Mutating a minibinder against a bacterial AIG2-like protein

The target was a bacterial gamma-glutamylcyclotransferase AIG2-like domain-containing protein.

Target sequence: MIKIHYFYFMRVDFMSKTYTEKLFSYGTLRYEKVQIANFGRKMQGQEDVLQGFKLTTIEIKNSAVVATSGDNFHPIISYTGNPSDKVPGIVFTISKEELAQADKYEVSEYKRVNVKLNSGVNAWVYINAQDLYGNNQAKS

Starting minibinder sequence: GLEELERENQRIERQYLRDIERMKRAREREYRRLMRAARREGGSPEAVYAYYLKAVDDDAHVLGNIFRYHINESWDAYEEALAQQ

This is the structural model for those sequences.
Amino acid sequence: MIKIHYFYFMRVDFMSKTYTEKLFSYGTLRYEKVQIANFGRKMQGQEDVLQGFKLTTIEIKNSAVVATSGDNFHPIISYTGNPSDKVPGIVFTISKEELAQADKYEVSEYKRVNVKLNSGVNAWVYINAQDLYGNNQAKS
Amino acid sequence: GLEELERENQRIERQYLRDIERMKRAREREYRRLMRAARREGGSPEAVYAYYLKAVDDDAHVLGNIFRYHINESWDAYEEALAQQ
Repeated sequence: MIKIHYFYFMRVDFMSKTYTEKLFSYGTLRYEKVQIANFGRKMQGQEDVLQGFKLTTIEIKNSAVVATSGDNFHPIISYTGNPSDKVPGIVFTISKEELAQADKYEVSEYKRVNVKLNSGVNAWVYINAQDLYGNNQAKS
Repeated sequence: GLEELERENQRIERQYLRDIERMKRAREREYRRLMRAARREGGSPEAVYAYYLKAVDDDAHVLGNIFRYHINESWDAYEEALAQQ
């Protein structure tokens, strides 16, 4: 708990972060409310597209996720390999610490993999955990 | 000035403390309800306690992020006003 006379020192933590990670979001992490809840800041990003994946919806019953997003139903993507299947989204540049926070926010229905976007940017993305895509990529 | 910044930050802190207390009470009620169900139905008291601890920690993390966001916005507004003088 922080006493009032120490307020002058609290802002430093956000100003010292190193933003080295790219995260492609097609879901609720694009919402400012969700960004503030998970990262403590609003984020700016760039529009991009992921090919070869198909977007559907999934019902998430965890009340904490519903409370921050305001919606029981969330987008989820699965690999199809079909170049006509495209997922629009936003690429954010975030820190490794923020990526770890995103991992905590995403429920067990999702796994994180690395992909190459239409722009040529390599980015992390959350996909269906049951998907076979990316099984040879990540070790952690 | 600094007095206005301090008053604004105190309001933000009071809201944060209220939100923490509301969250703790809600999670305690949920914990008691789930524990009663587990004892009645032969469930796992250990699993209910582990869920409770994780839920409180996750909620506190979220509330802390919201608090820090508003404090930083309050500081940004003050610094912008100061830079224009």

All structures and effects described here were computational predictions, untested by experiment.

The first trial gave the binder isoleucine in place of Gln10, tyrosine in place of Val62 and aspartate in place of Glu79. It ranked worse than the start, which remained the working design. Position 10 still had no steady partner, Tyr62 still lay against target Ala37, and Asp79 kept the salt bridge to target Arg11. However, binder Tyr69 lost its hydrogen bond to target Lys42, which may have contributed.

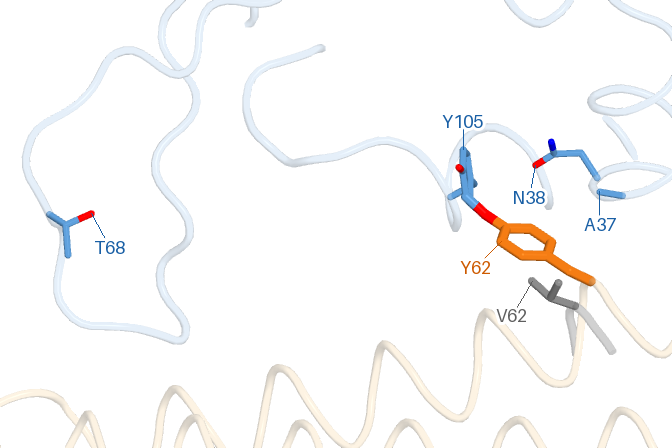
Tyrosine (orange) in place of binder Val62 (gray), with target Ala37, Asn38, Thr68 and Tyr105 in blue. Throughout, dashed lines are the polar contacts of just the one model drawn; the text counts only contacts that most of the models share.

The second trial put arginine in place of Gln10, valine in place of Tyr69 and tryptophan in place of Asp76, and was predicted to impair binding severely. Binder Tyr69 had rested against target Ile36, Gly40 and Lys42, while Asp76 had paired with target Arg11. The variant could not be placed reliably on the target, plausibly because it gave up both a broad ring and a complementary charge.

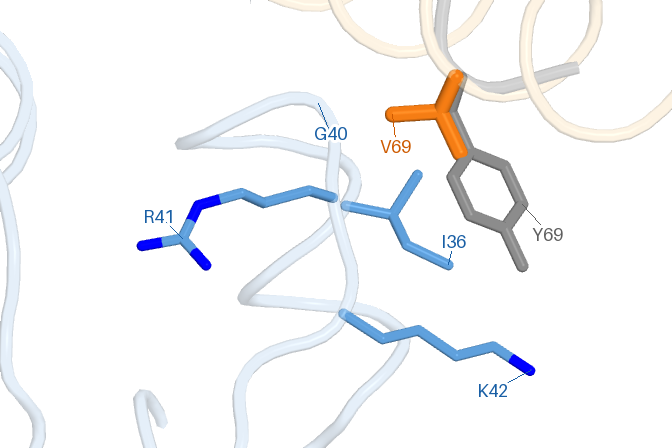
Valine in place of binder Tyr69, overlaid on the earlier pose beside target Ile36, Gly40 and Lys42.

Next came glutamine in place of Leu17, tyrosine in place of Phe67, serine in place of Tyr69 and aspartate in place of Glu79. The combination ranked far worse, and its position on the target was uncertain. Binder Leu17 had only grazed target Met1, so likelier causes were serine's short reach toward target Ile36 and Lys42, or the hydroxyl added where Phe67 had met target Phe7.

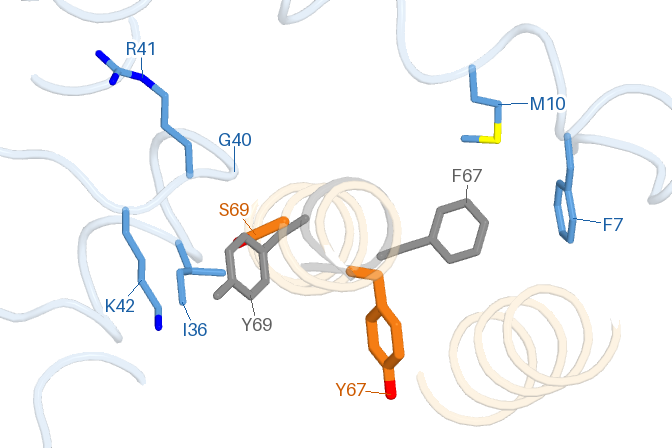
Serine in place of binder Tyr69 and tyrosine in place of Phe67, overlaid on the earlier pose near target Phe7, Ile36 and Lys42.

With glutamate in place of Asp57, asparagine in place of Asp59, tryptophan in place of Tyr69 and aspartate in place of Glu79, the binder greatly underperformed in silico. No dependable complex emerged. Binder positions 57 and 59 had contributed little contact. Tryptophan kept position 69 aromatic, but its larger ring may have fitted poorly beside target Gly40 and Lys42.

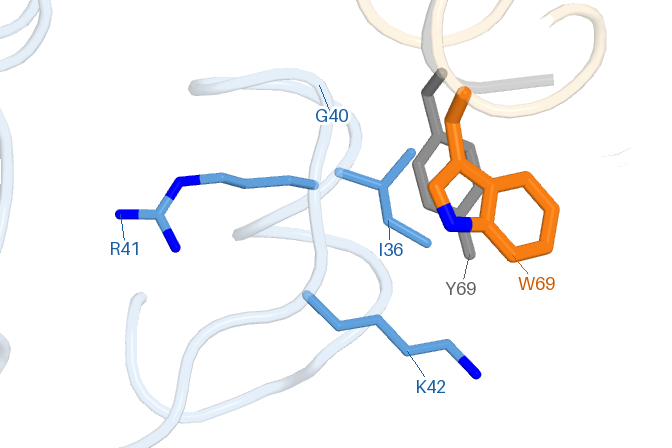
Tryptophan in place of binder Tyr69, with target Ile36, Gly40, Arg41 and Lys42.

The fifth trial combined glutamate in place of Leu2, phenylalanine in place of Gln10, glutamate in place of Asn65 and aspartate in place of Glu79. It was predicted to be strongly deleterious, and the interface was unresolved. Binder Asn65 had hydrogen-bonded to the backbone of target Ala37 and Asn38. Glutamate is longer and cannot donate hydrogen bonds when charged, making that mutation a reasonable suspect.

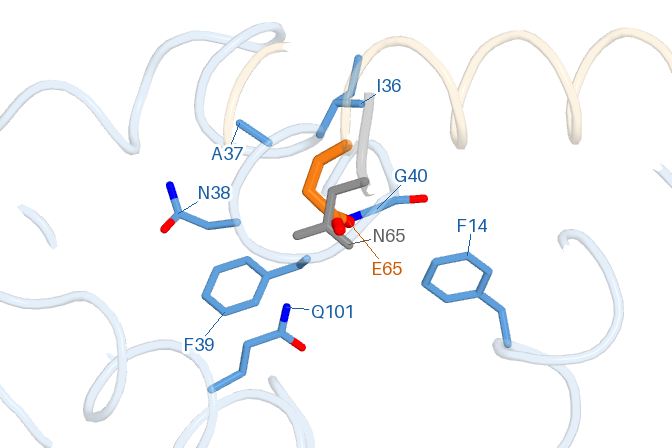
Glutamate in place of binder Asn65, with target Ala37, Asn38 and Gly40.

Serine in place of Asn65, tried alone, ranked far worse and left no trustworthy binding mode. Serine can form hydrogen bonds, but its short hydroxyl side chain probably could not bridge the backbone of target Ala37 and Asn38 as the amide had. Polarity alone appeared insufficient here.

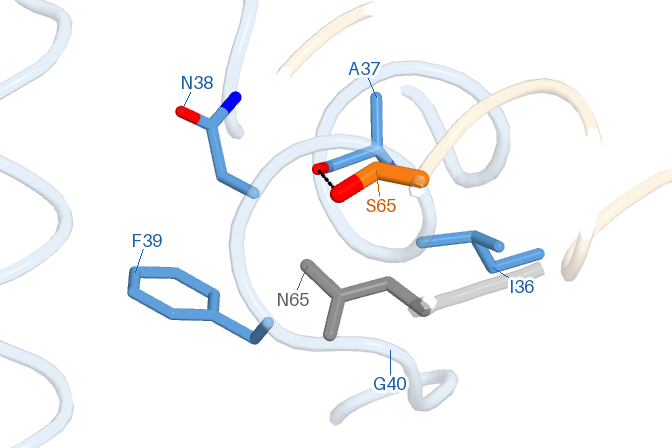
Serine in place of binder Asn65, with the target segment from Ile36 to Gly40.

The seventh trial introduced aspartate in place of Asn65, threonine in place of Ile66, phenylalanine in place of Asn72 and aspartate in place of Glu79. These were predicted to impair binding greatly, and the binder found no convincing placement. Its Ile66 and Asn72 had only brushed the target. Aspartate nearly matches asparagine in shape but exchanges a donor for a negative charge, which may have suited the target backbone poorly.

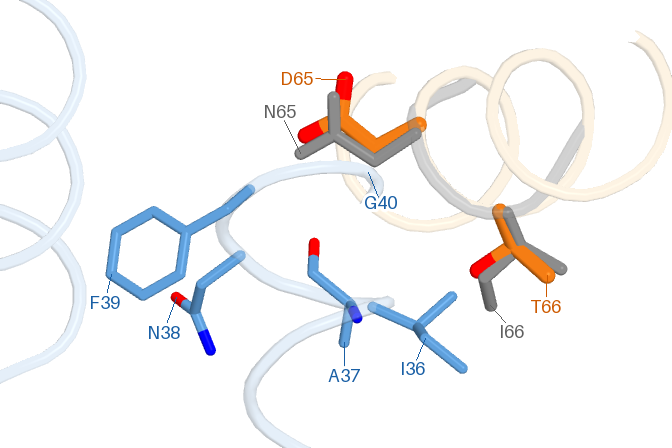
Aspartate in place of binder Asn65 and threonine in place of Ile66, overlaid on the earlier pose near target Ile36, Ala37 and Asn38.

A variant with aspartate in place of Glu13, isoleucine in place of Val62, phenylalanine in place of Arg68 and tyrosine in place of Asp76 ranked worse. The original residues had lain near target Ile4, Ala37, Phe14 and Arg11, respectively. Losing the salt bridge from binder Asp76 was one possible cost, but the new complex was too uncertain to identify a cause.

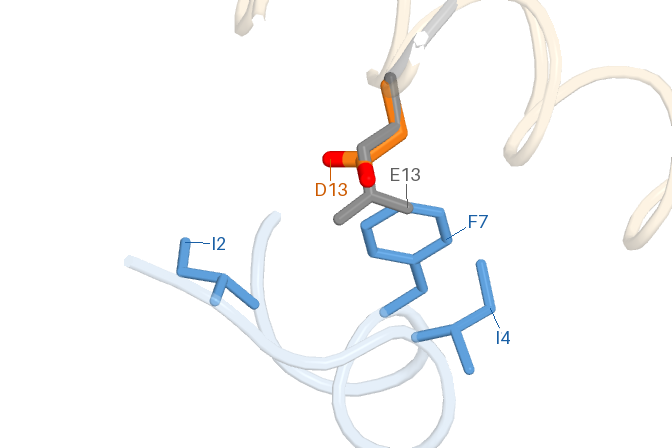
Aspartate in place of binder Glu13, overlaid on the earlier pose with target Ile2, Ile4 and Phe7.

The ninth trial, asparagine in place of Tyr69, was predicted to be highly deleterious. This mutation alone left the binder without a well-defined placement. A small amide presumably could not cover the surface that tyrosine had spanned across target Ile36, Gly40 and Lys42.

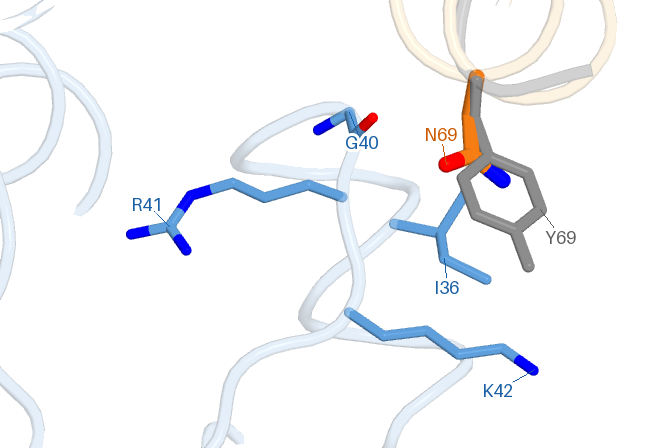
Asparagine in place of binder Tyr69, overlaid on the earlier pose with target Ile36, Gly40 and Lys42.

Glutamate in place of Leu2, on its own, was predicted to improve binding and entered the working design. Leucine had made no steady contact, whereas glutamate lightly touched target Ile4, and binder Arg68 gained packing against target Met10. Glutamate generally suits the amino end of a helix, so the benefit may have been indirect. Its companions in the fifth trial had apparently masked it.

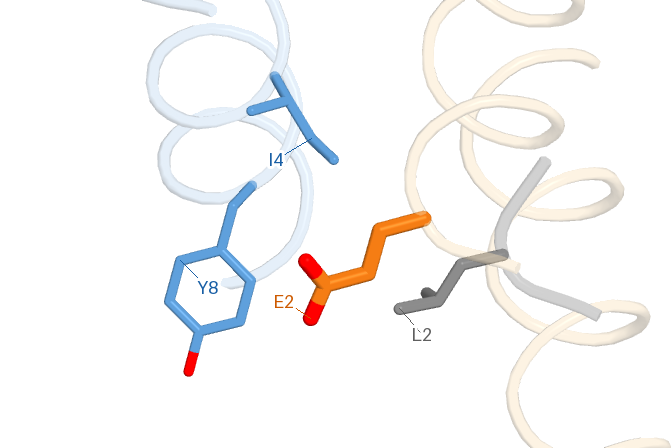
Glutamate in place of binder Leu2, with target Ile4 and Tyr8.

The eleventh trial placed lysine in place of Glu13, leucine in place of Val62 and leucine in place of Tyr69. It ranked far worse than the new working design and gave no reliable complex. Binder Glu13 had been lying against target Phe7, and Val62 against target Ala37. Either mutation could have mattered, but the result also fitted a need for more than hydrophobicity at position 69.

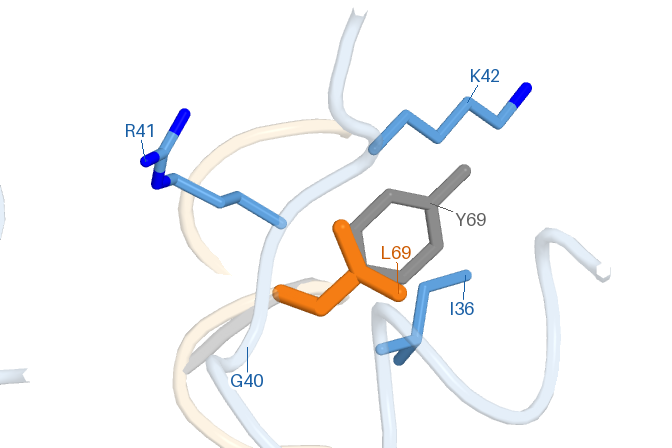
Leucine in place of binder Tyr69, overlaid on the earlier pose with target Ile36, Gly40 and Lys42.

Glutamine in place of Tyr51, phenylalanine in place of Asp58, leucine in place of His61 and glutamine in place of Glu79 were together predicted to be neutral, and were not kept. The binder shifted. Its Phe58 packed against target Val65 and Tyr105, Leu61 reached target Gln101 as well as Tyr105, and Lys54 met target Ala64. Meanwhile, position 51 gave up target Ala64 and Val65, and position 79 lost its salt bridge. Gains and losses may have cancelled.

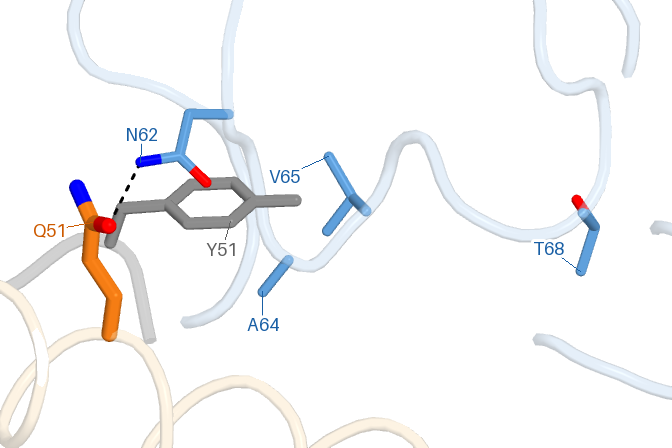
Glutamine in place of binder Tyr51, with target Asn62, Ala64, Val65 and Thr68.

Phenylalanine in place of Tyr51 ranked about the same, leaving the working design unchanged. The ring now rested on target Asn62 instead of Ala64 and Val65, suggesting that this target loop allowed more than one arrangement and gained little from the hydroxyl.

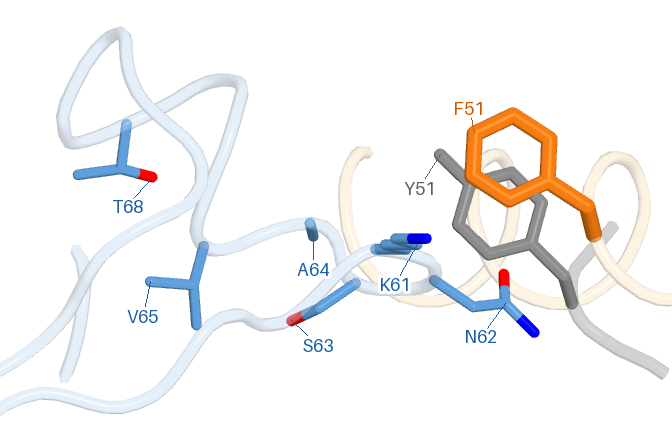
Phenylalanine in place of binder Tyr51, with target Asn62, Ser63, Ala64 and Val65.

The fourteenth trial used lysine in place of Glu30, asparagine in place of Asp58 and glutamine in place of Tyr69. It underperformed badly in silico, with no credible placement. Binder Glu30 had lacked a steady partner and Asp58 had only skimmed target Tyr105, so removal of the ring at position 69 was again the likeliest explanation.

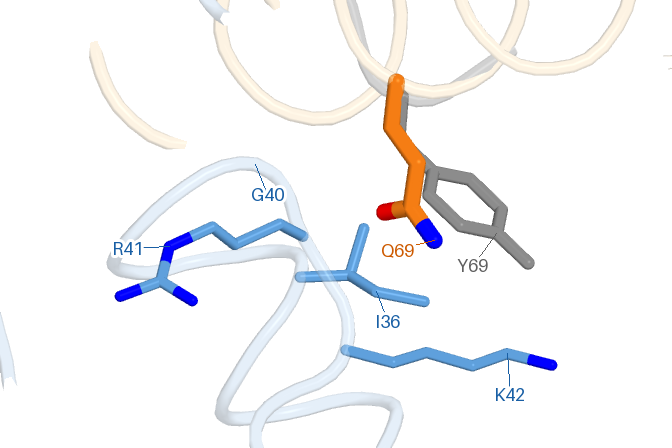
Glutamine in place of binder Tyr69, overlaid on the earlier pose with target Ile36, Gly40 and Lys42.

Valine in place of Gln10, leucine in place of Tyr51, valine in place of Asn65 and leucine in place of Phe67 were predicted to impair binding sharply. The new contacts could not be established. Valine's side chain could not have reproduced the hydrogen bonds of binder Asn65, and the leucines removed aromatic rings that had lain against target Ala64, Val65 and Met10, possibly compounding the loss.

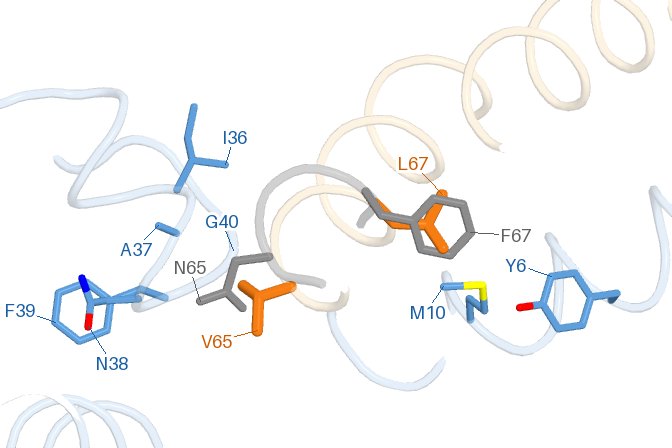
Valine in place of binder Asn65 and leucine in place of Phe67, with target Met10, Ala37 and Asn38.

The sixteenth trial brought methionine in place of Asn9, glutamate in place of Gln10 and lysine in place of Glu73. It ranked better, and all three mutations were carried forward. The contacts did not explain the gain: as before, binder position 9 lay against target Phe7, position 10 grazed target Lys3 and Phe7, and position 73 had no steady partner. Methionine may simply have been a more suitable, nonpolar neighbour for that ring.

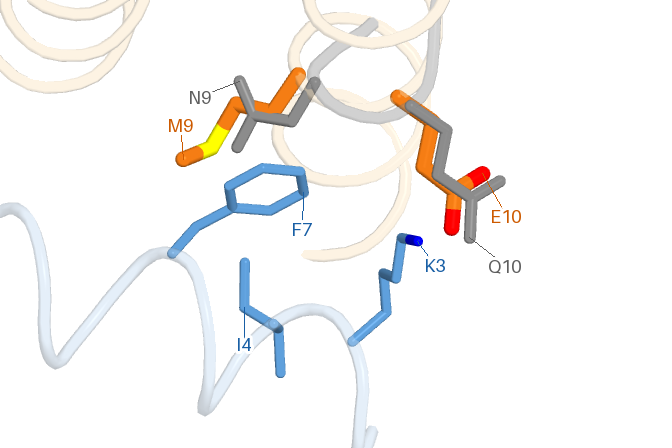
Methionine in place of binder Asn9 and glutamate in place of Gln10, with target Lys3, Ile4 and Phe7.

Phenylalanine in place of Asn65 was predicted to be strongly deleterious. In the working design, the asparagine had nestled against target Ala37, Phe39 and Gly40 while hydrogen-bonding to the backbone. The variant had no settled position, probably because the bulky ring offered no equivalent bonds and crowded the site.

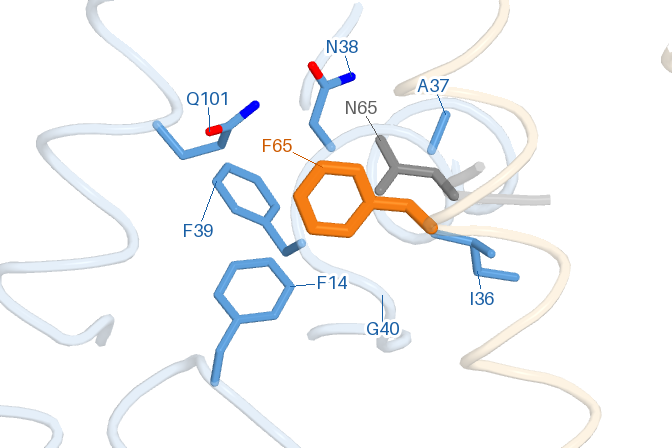
Phenylalanine in place of binder Asn65, with target Ala37, Asn38, Phe39 and Gly40.

The eighteenth trial joined phenylalanine in place of Met9, glutamate in place of Ala47, lysine in place of Asp58 and valine in place of Ile71. It outperformed the working design in silico and replaced it. Binder Phe9 kept the contact with target Phe7, which binder Phe67 also regained, and Val71 touched target Met10 as well as Phe7. Two marginal contacts became firmer, as Glu47 hydrogen-bonded to target Ser63 and Lys58 lay against target Tyr105. Longer side chains at those two positions may have helped, although no mutation could be credited separately.

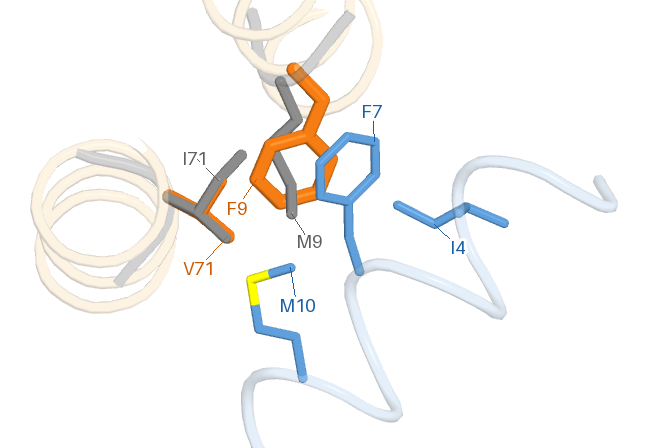
Valine in place of binder Ile71 and phenylalanine in place of Met9, with target Ile4, Phe7 and Met10.

Valine in place of Phe9, serine in place of Asp57 and aspartate in place of Glu79 ranked worse and were discarded. Binder Val9 still met target Phe7 and Asp79 still paired with target Arg11, but Ser57 lost aspartate's hydrogen bond to target Tyr105. Binder Asn72 also traded its hydrogen bonds to target Arg11 for simple packing, and Val71 left target Met10. New contacts from binder Leu5 and Glu41 to target Ile4 and Val66, respectively, apparently did not compensate.

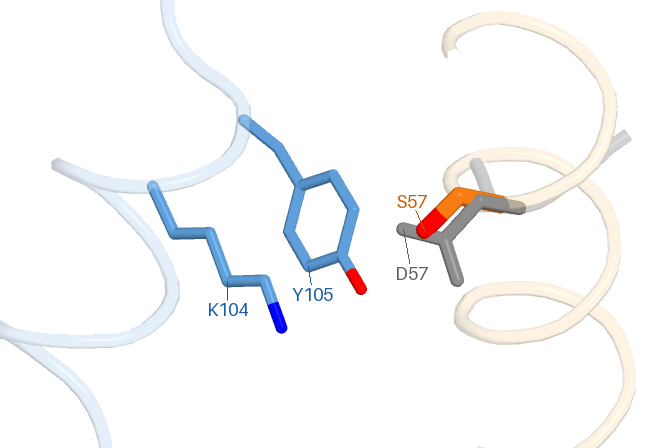
Serine in place of binder Asp57, with target Lys104 and Tyr105.

The best design came from the eighteenth trial. It ranked far better than the start, had a confidently predicted interface, and carried the new residues Glu2, Phe9, Glu10, Glu47, Lys58, Val71 and Lys73.

Final sequence: GEEELEREFERIERQYLRDIERMKRAREREYRRLMRAARREGGSPEEVYAYYLKAVDKDAHVLGNIFRYHVNKSWDAYEEALAQQ

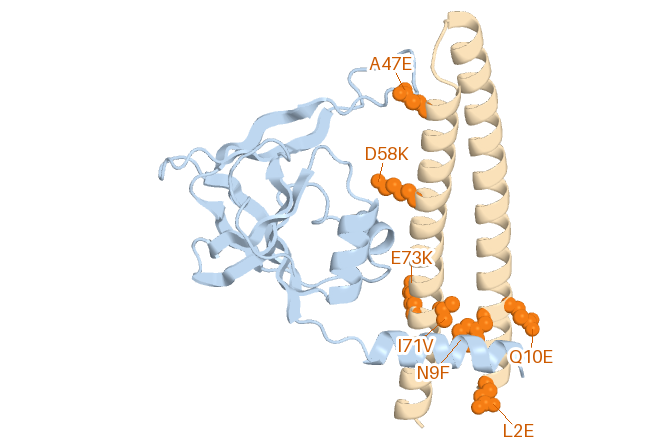
The final complex, with the target in pale blue, the binder in pale orange and side chains differing from the start as orange spheres.

Above all, the predictions favored keeping two residues on the binder's second helix. Asn65 supplied a compact amide that bonded to the backbone of target Ala37 and Asn38, and Tyr69 laid its ring across target Ile36, Gly40 and Lys42. Every variant that replaced either ranked far worse, although only serine and phenylalanine at 65 and asparagine at 69 were tried alone. The tyrosine's fit probably mattered more than its hydrogen bond, which the final design lacked.

Around these anchors, the predictions favored nonpolar side chains near target Phe7 and Met10, supplied by binder Phe9, Phe67, Val71 and Trp75. Target Arg11 was met by hydrogen bonds from binder Asn72 and negative charges from Asp76 and Glu79. Binder Asp57, Lys58 and His61 surrounded target Tyr105, while Glu47 offered a hydrogen bond, and Val48 and Tyr51 packing, to the target loop around Ser63. Gains came from mutations outside the two anchors, and position 51 tolerated change. The predictions argued strongly against resizing or recharging the anchors, and more tentatively against removing the acid at 76 or shortening Glu79, changes that appeared only in losing combinations and were never isolated.